# Redesigning a nanobody against a GIY-YIG nuclease family protein

The target was a GIY-YIG nuclease family protein from the Bacteroidota/Chlorobiota group, possibly a single domain of it.

Target sequence: MFSVYILQSESTGTYYVGQTQDVHKRLLRHNAGGSPSTRAARPWTLKYHKEFTTRSEAVKAERYIKRQKSHQFIQKVIEEGLQIVRGSRHPDAIGT

Starting nanobody: EVQLVESGGGLVQAGGSLRLSCVASGIILSTSMTAWYRQPPGNERDWVATIYKDEIYYADSVKGRFTVSRDNAKNTLYLQMNSLEPEDTATYYCWDAFRGIWGQGTLVTVSS

Predicted structure:
């Protein structure tokens, strides 16, 4: 299984979006300082994750969320879940 | 309802030892990701250590002096602090990464 995930910094309130095969192990790594991009804004709380059958789907979901560049969009995903809609902004149409 | 309650802080001389406790309710520590943080007076919170299942990670500043352990039957996390230095003076917090919950903290003062 492959996952897209969203973290929120306890110190800055900023979001981090990633994908992984093991969300809990990846969260541990972020909070232990093993990733330079997230180390300074520790600690991170897991706000959302969603599992996919393939890595390609998880990577596309990650890219889709990141492309929005919107805290408001991320908050909506956290509250309502990532909406996968055929033929509009998402996955069978995710060529980008 | 999730709560974390730290205890065991106090005044200790440099070179001494102290054991802190964090008692959890509403979560099971053996399956959660929990950390110790500390906040020196007038400073930001600094990471001390994180535990997830059997994996334990320490900040460089405390490696070899501090040890994390967990008692699953008591749902309690411990921080054993040895060879204490004045720079270890801080309020120590327990934190849960899955719920984003902090304890109230326990003050440790290390005198020279």
């Amino acid at each position: 299984m492959f996952s897209v995930y969203i973290l929120q910094s306890e110190s800055t309130g900023t979001y981090y979006v990633g994908q992984t095969q093991d969300v809990h192990k990846r969260l541990l790594r972020h909070n232990a300082g093993g990733s330079p991009s997230t180390r300074a804004a520790r600690p991170w709380t897991l706000k959302y994750h969603k599992e996919f059958t393939t890595r390609s789907e998880a990577v596309k979901a990650e890219r889709y969320i990141k492309r929005q560049k919107s805290h408001q969009f991320i908050q909506k995903v956290i509250e309502e879940g990532l909406q996968i809609v055929r033929g509009s902004r998402h996955p069978d149409a995710i060529g980008t | 309802e999730v709560q974390l309650v730290e205890s065991g802080g106090g005044l200790v001389q440099a070179g001494g030892s102290l054991r802190l406790s964090c008692v959890a309710s509403g979560i099971i520590l053996s399956t959660s990701m929990t950390a110790w943080y500390r906040q020196p007076p007038g400073n930001e919170r600094d990471w001390v250590a994180t535990i997830y299942k059997d994996e334990i990670y320490y900040a460089d500043s405390v490696k070899g002096r501090f040890t994390v352990s967990r008692d699953n039957a008591k749902n309690t996390l411990y921080l054993q602090m040895n060879s204490l230095e004045p720079e270890d003076t801080a309020t120590y917090y327990c934190w849960d990464a899955f719920r984003g919950i902090w304890g109230q903290g326990t003050l440790v003062t290390v005198s020279s």

The site combined a helical patch (His24, Lys25, Leu27, Leu28, Asn31, Ala32), a strand (Trp44, Thr45, Leu46) and the loop residues Glu10 and Pro43. Numbering runs sequentially along each chain, not by an antibody scheme. All structures and binding effects here were inferred by computation, not observed.

## 1. Tyr57Trp, Ala97Pro and Gly100Asp

The binder's Tyr57 (CDR2) rested on target Leu28 and Ala32. In CDR3, Ala97 formed a backbone hydrogen bond with target Leu46, and Gly100 grazed Glu10 and Thr45. The prediction for these mutations was a large regression from the running best, still the starting nanobody.

No reliable binding pose emerged. Proline lacks a backbone NH and might have disrupted the bond to Leu46, but this design could not separate the three effects.

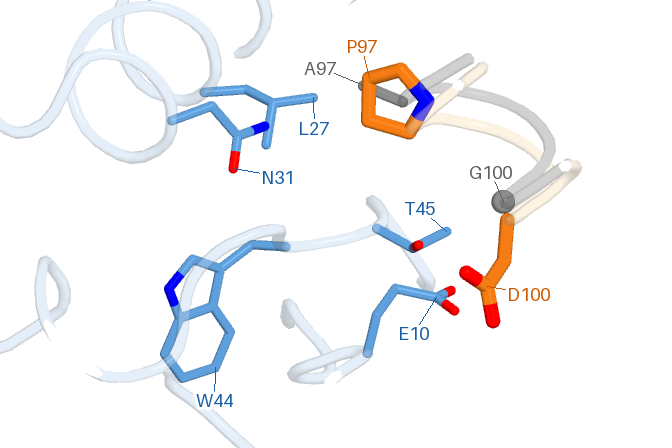
Ala97Pro and Gly100Asp laid onto the earlier pose near target Glu10, Trp44 and Thr45, with old side chains gray, new ones orange and target residues blue. Here and below, any dashes link polar atoms that lie close in one sampled model; the text goes by what most predictions agree on, which may be fewer bonds.

## 2. Trp95Leu

The binder's Trp95 (CDR3) lay against target Glu10, Asn31, Pro43 and Trp44. In the leucine variant, predicted recognition was poorer than in the running best.

The complex could not be modelled with confidence. Leucine probably could not cover the surface spanned by the broad indole ring.

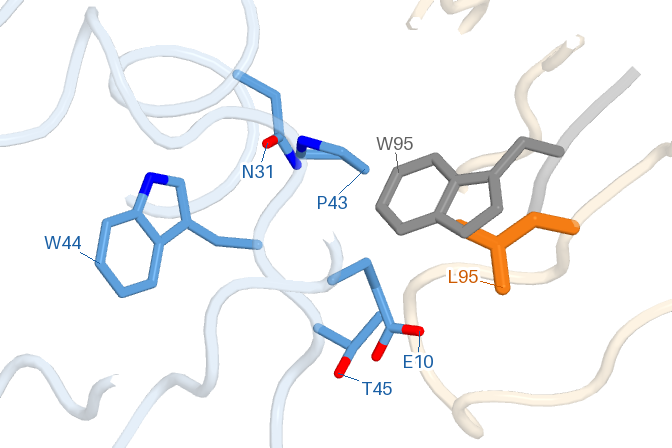
Trp95Leu with target Glu10, Asn31, Pro43, Trp44 and Thr45.

## 3. Gly100Asp

Binder Gly100, at the edge of target Glu10 and Thr45, was mutated alone. Checked in silico, this looked like a large downgrade.

The pose became uncertain. Aspartate may have repelled Glu10, or the loop may have needed glycine's flexibility. This mutation alone could have accounted for the loss in design 1.

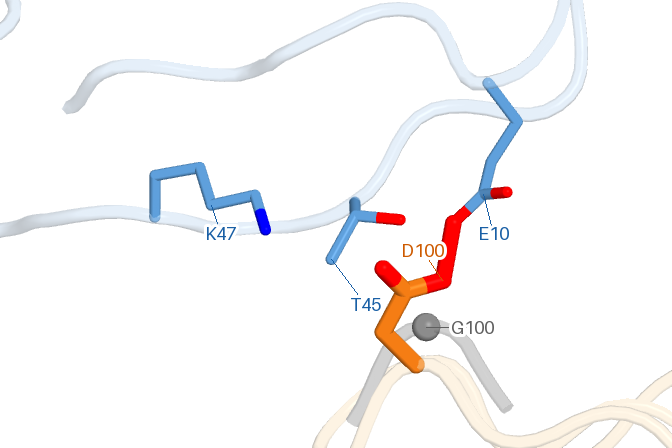
Gly100Asp with target Glu10, Thr45 and Lys47.

## 4. Tyr57Trp

The binder's Tyr57, which touched target Leu28 and Ala32, was enlarged on its own. The modelled result was a regression from the running best.

Tryptophan kept Leu28 but lost Ala32, suggesting that the larger ring fitted poorly against the helix.

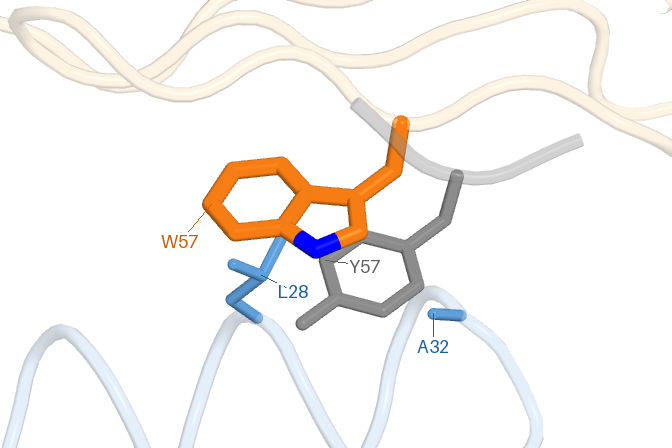
Tyr57Trp with target Leu28 and Ala32.

## 5. Tyr52Thr, Tyr57Phe and Arg99Met

Binder Tyr52 (CDR2) hydrogen-bonded to target His24 and lay against both it and Leu28. Tyr57 met Leu28 and Ala32, while Arg99 (CDR3) brushed Thr45. Predicted recognition was far poorer than in the running best.

No dependable pose remained. Removing the aromatic ring beside His24 was a plausible cause, though not an isolated one.

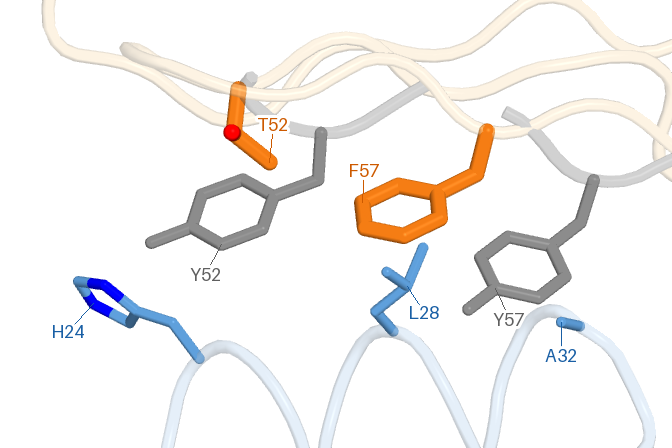
Tyr52Thr and Tyr57Phe with target His24, Leu28 and Ala32.

## 6. Glu55Phe

The binder's Glu55 (CDR2) leaned on target Leu28. In silico, phenylalanine here looked like a downgrade.

It still touched Leu28 and gained no other partner, so the contacts did not explain the loss. Placing a more hydrophobic residue beside a leucine was not enough.

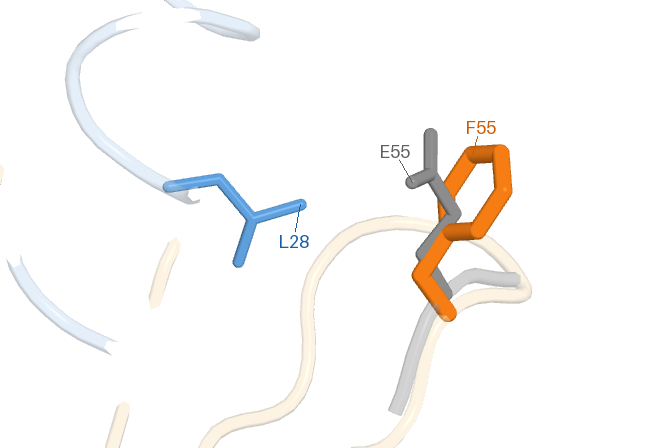
Glu55Phe with target Leu28.

## 7. Phe98Leu

Binder Phe98 (CDR3) sat against target His24 and Leu27. Leucine was predicted to be an improvement on the running best.

Leu98 kept His24 and exchanged Leu27 for Leu46, while the binder's Trp95 gained contact with Thr45. The smaller, branched side chain may have let CDR3 settle against the strand. This design became the running best.

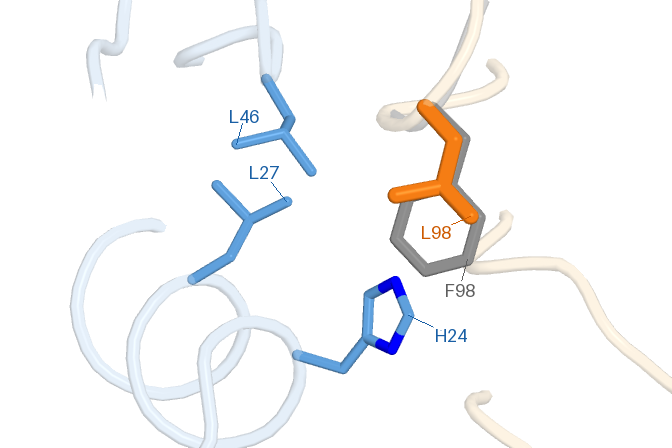
Phe98Leu with target His24, Leu27 and Leu46.

## 8. Tyr57Val

In the running best, the binder's Tyr57 touched only target Leu28. With valine there, predicted recognition improved.

Val57 retained that contact. Together with the tryptophan result, this suggested that a compact hydrophobic group fitted the helix more comfortably than a bulky ring. Val57 was carried forward alongside Leu98.

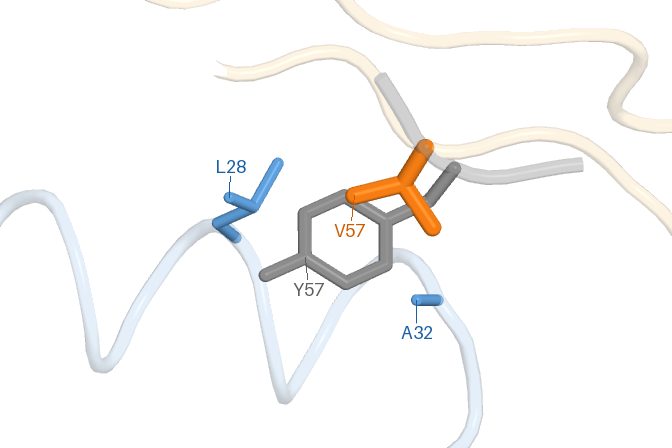
Tyr57Val with target Leu28 and Ala32.

## 9. Leu98Met, Arg99Gln and Gly100Glu

Binder Leu98 contacted target His24 and Leu46, Arg99 skimmed Thr45, and Gly100 skimmed Glu10 and Thr45. Checked in silico, the trio looked like a severe downgrade.

The binder could not be placed reliably. An acid at position 100 echoed design 3, making Glu100 a suspect, although the other mutations may have contributed.

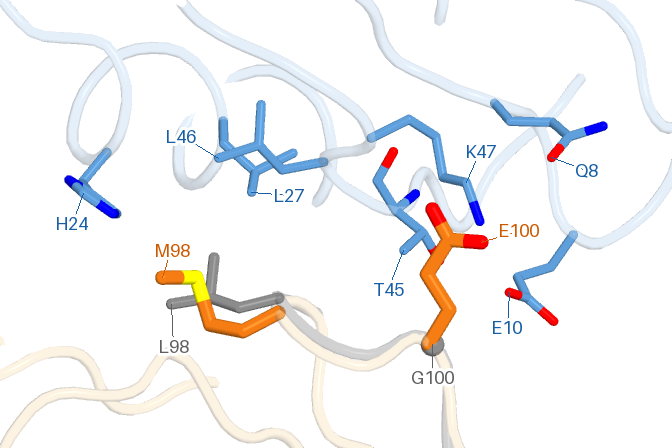
Leu98Met and Gly100Glu laid onto the earlier pose near target Glu10, His24, Thr45 and Leu46.

## 10. Asp54Thr, Val57Tyr and Leu98Tyr

The binder's Asp54 (CDR2) had no stable target contact, Val57 met target Leu28, and Leu98 met His24 and Leu46. The computed outcome was a large regression from the running best.

Thr54 stayed clear of the target and Tyr57 kept Leu28. Tyr98 hydrogen-bonded to His24 and touched Leu27 but lost Leu46, and binder Tyr52 regained Leu28. Restoring rings at 57 and 98 probably undid the earlier gains despite the added hydrogen bond, though no single mutation could be blamed.

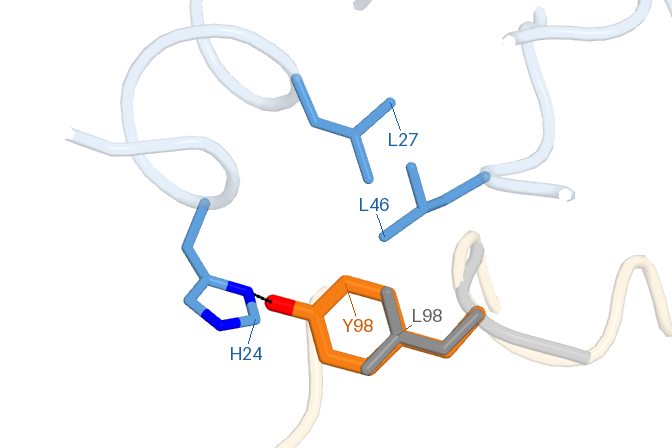
Leu98Tyr with target His24, Leu27 and Leu46.

## 11. Arg99Thr

Binder Arg99 had only a glancing contact with target Thr45. In the threonine variant, predicted recognition roughly equalled that of the running best.

The contact remained marginal, so arginine's length and charge seemed to matter little. The running best kept Arg99.

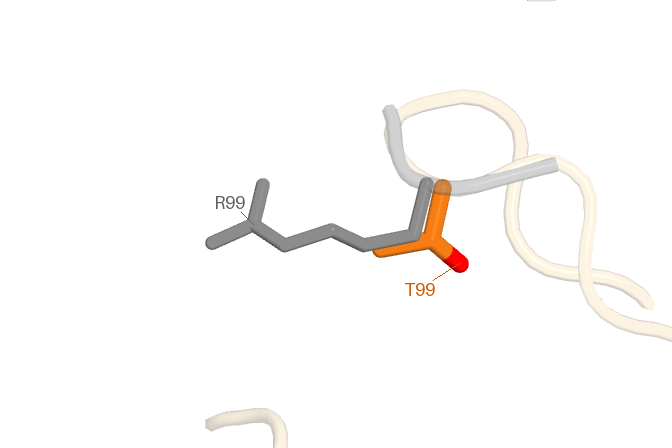
Arg99Thr, with no target residue close enough to draw.

## 12. Tyr52Thr

The binder's Tyr52 both pressed against and hydrogen-bonded to target His24. In silico, threonine alone looked like a downgrade.

Thr52 touched Leu28 instead, losing both interactions with His24. Although it also carried a hydroxyl, it was probably too short to reach the histidine.

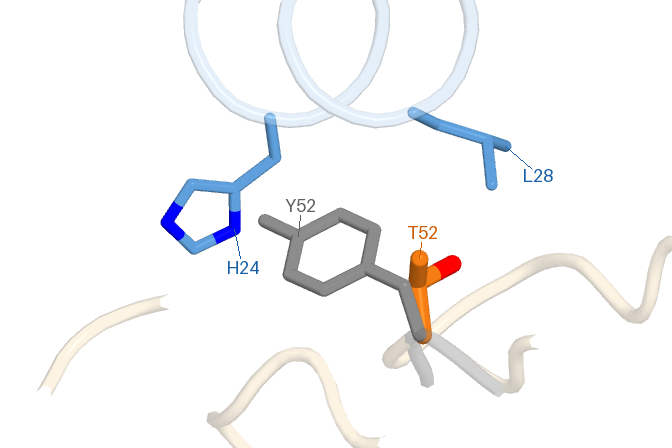
Tyr52Thr with target His24 and Leu28.

## 13. Lys53Glu

Binder Lys53 (CDR2) made no lasting contact with the target. The prediction for this charge reversal was essentially no change from the running best.

Glu53 also stayed out of the interface, which likely explained the indifference. The mutation was not adopted from this design.

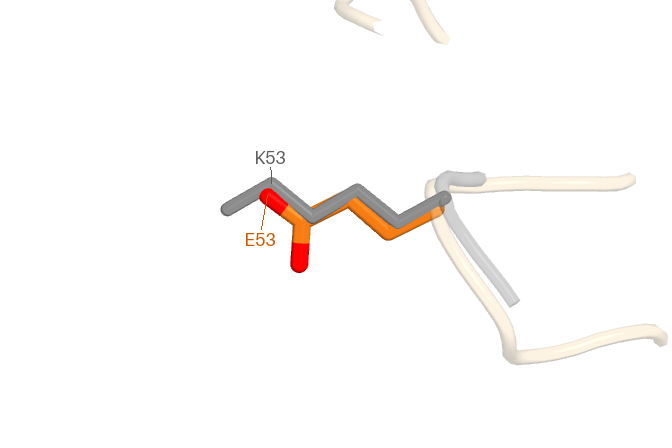
Lys53Glu, with no target residue close enough to draw.

## 14. Tyr52Phe

This mutation removed only the hydroxyl from binder Tyr52, the hydrogen-bond partner of target His24. Predicted recognition was poorer than in the running best.

Phe52 still lay against His24 but could not hydrogen-bond. With design 12, this suggested that the position needed both the ring's reach and the polar tip.

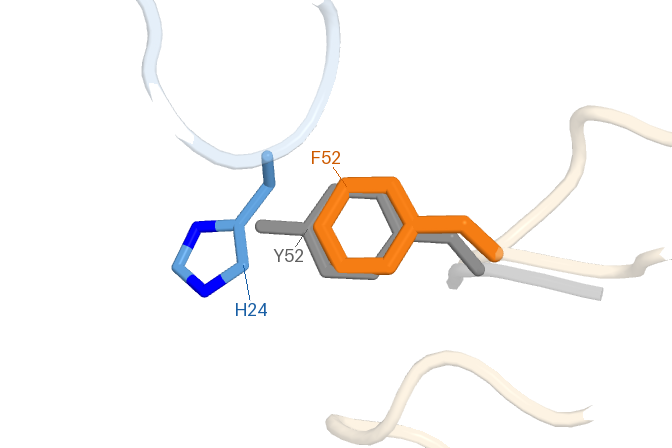
Tyr52Phe with target His24.

## 15. Leu98Ala

The binder's Leu98 bridged target His24 and Leu46. Checked in silico, alanine looked like a major downgrade.

No trustworthy pose was found. A methyl group probably left the space between helix and strand unfilled, so shrinking this residue helped only up to a point.

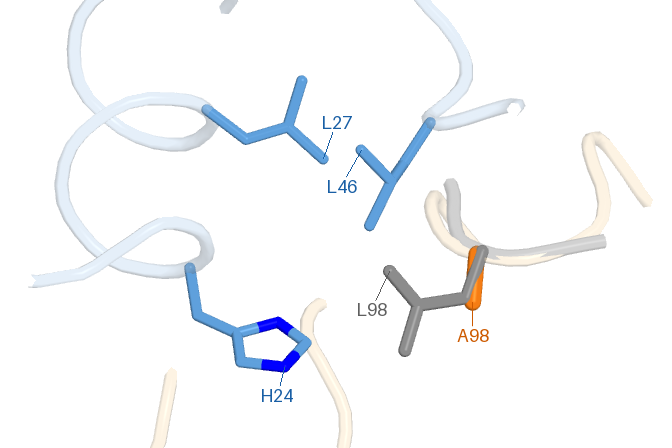
Leu98Ala with target His24, Leu27 and Leu46.

## 16. Thr34Ile, Lys53Glu and Arg99Thr

Binder Thr34 (CDR1) and Lys53 had no persistent target contacts, and Arg99 just reached target Thr45. Together, the mutations were predicted to improve on the running best.

Ile34 and Glu53 remained off the interface and Thr99 remained marginal, so contacts did not explain the gain. Lys53Glu and Arg99Thr had each been about neutral, hinting at an indirect effect of Ile34 or of the combination, but Thr34Ile was never tested alone. All three were kept.

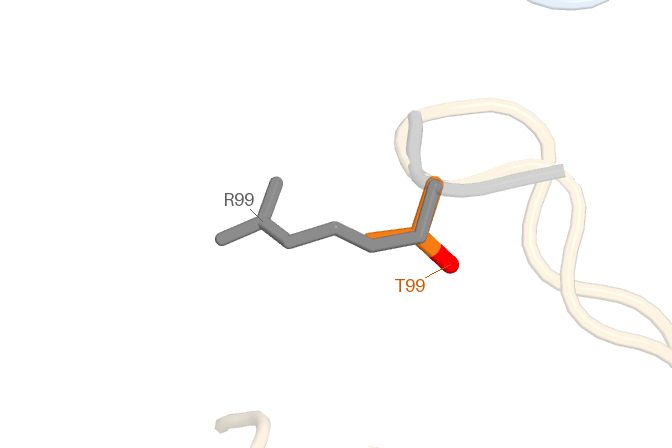
Arg99Thr, with no target residue near enough to be shown.

## The final design and what the target wants

Design 16 was the best overall, carrying Thr34Ile, Lys53Glu, Tyr57Val, Phe98Leu and Arg99Thr. Its interface was modelled with confidence, and it was predicted to bind far better than the starting nanobody.

Final sequence: EVQLVESGGGLVQAGGSLRLSCVASGIILSTSMIAWYRQPPGNERDWVATIYEDEIVYADSVKGRFTVSRDNAKNTLYLQMNSLEPEDTATYYCWDALTGIWGQGTLVTVSS

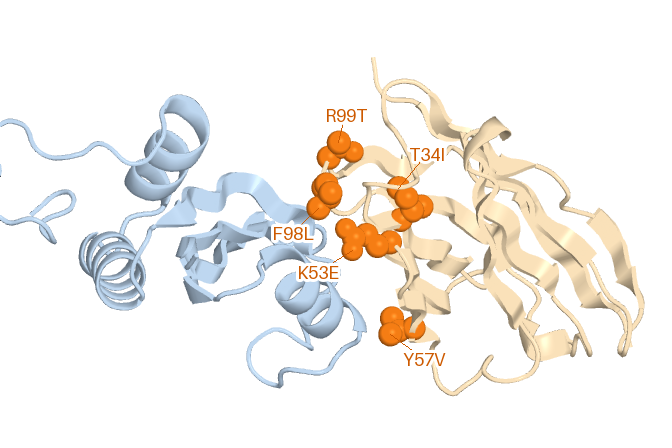
The whole final complex, with the target pale blue, the binder pale orange and side chains that differ from the start as orange spheres.

On the target's helix, the predictions favored a tyrosine at binder position 52 to hydrogen-bond with His24, and a compact valine at 57 against Leu28. Toward the strand, they favored a mid-sized leucine at 98 between His24 and Leu46, and a broad tryptophan at 95 across Glu10, Pro43, Trp44 and Thr45.

Other binder contacts persisted without being tested individually. Ala97 bonded to the backbone of target Leu46, Trp102 hydrogen-bonded to Glu10 and joined Tyr37 on Pro43, Met33 and Thr50 lay on the helix at Leu28, and Trp47 covered Ala32.

The predictions tolerated Glu at binder position 53 and Thr at 99, but favored keeping Gly100 and Glu55. They argued against an acid at 100, phenylalanine at 55, tryptophan at 57, loss of the hydroxyl or ring at 52, and trimming position 95 to leucine or 98 to alanine.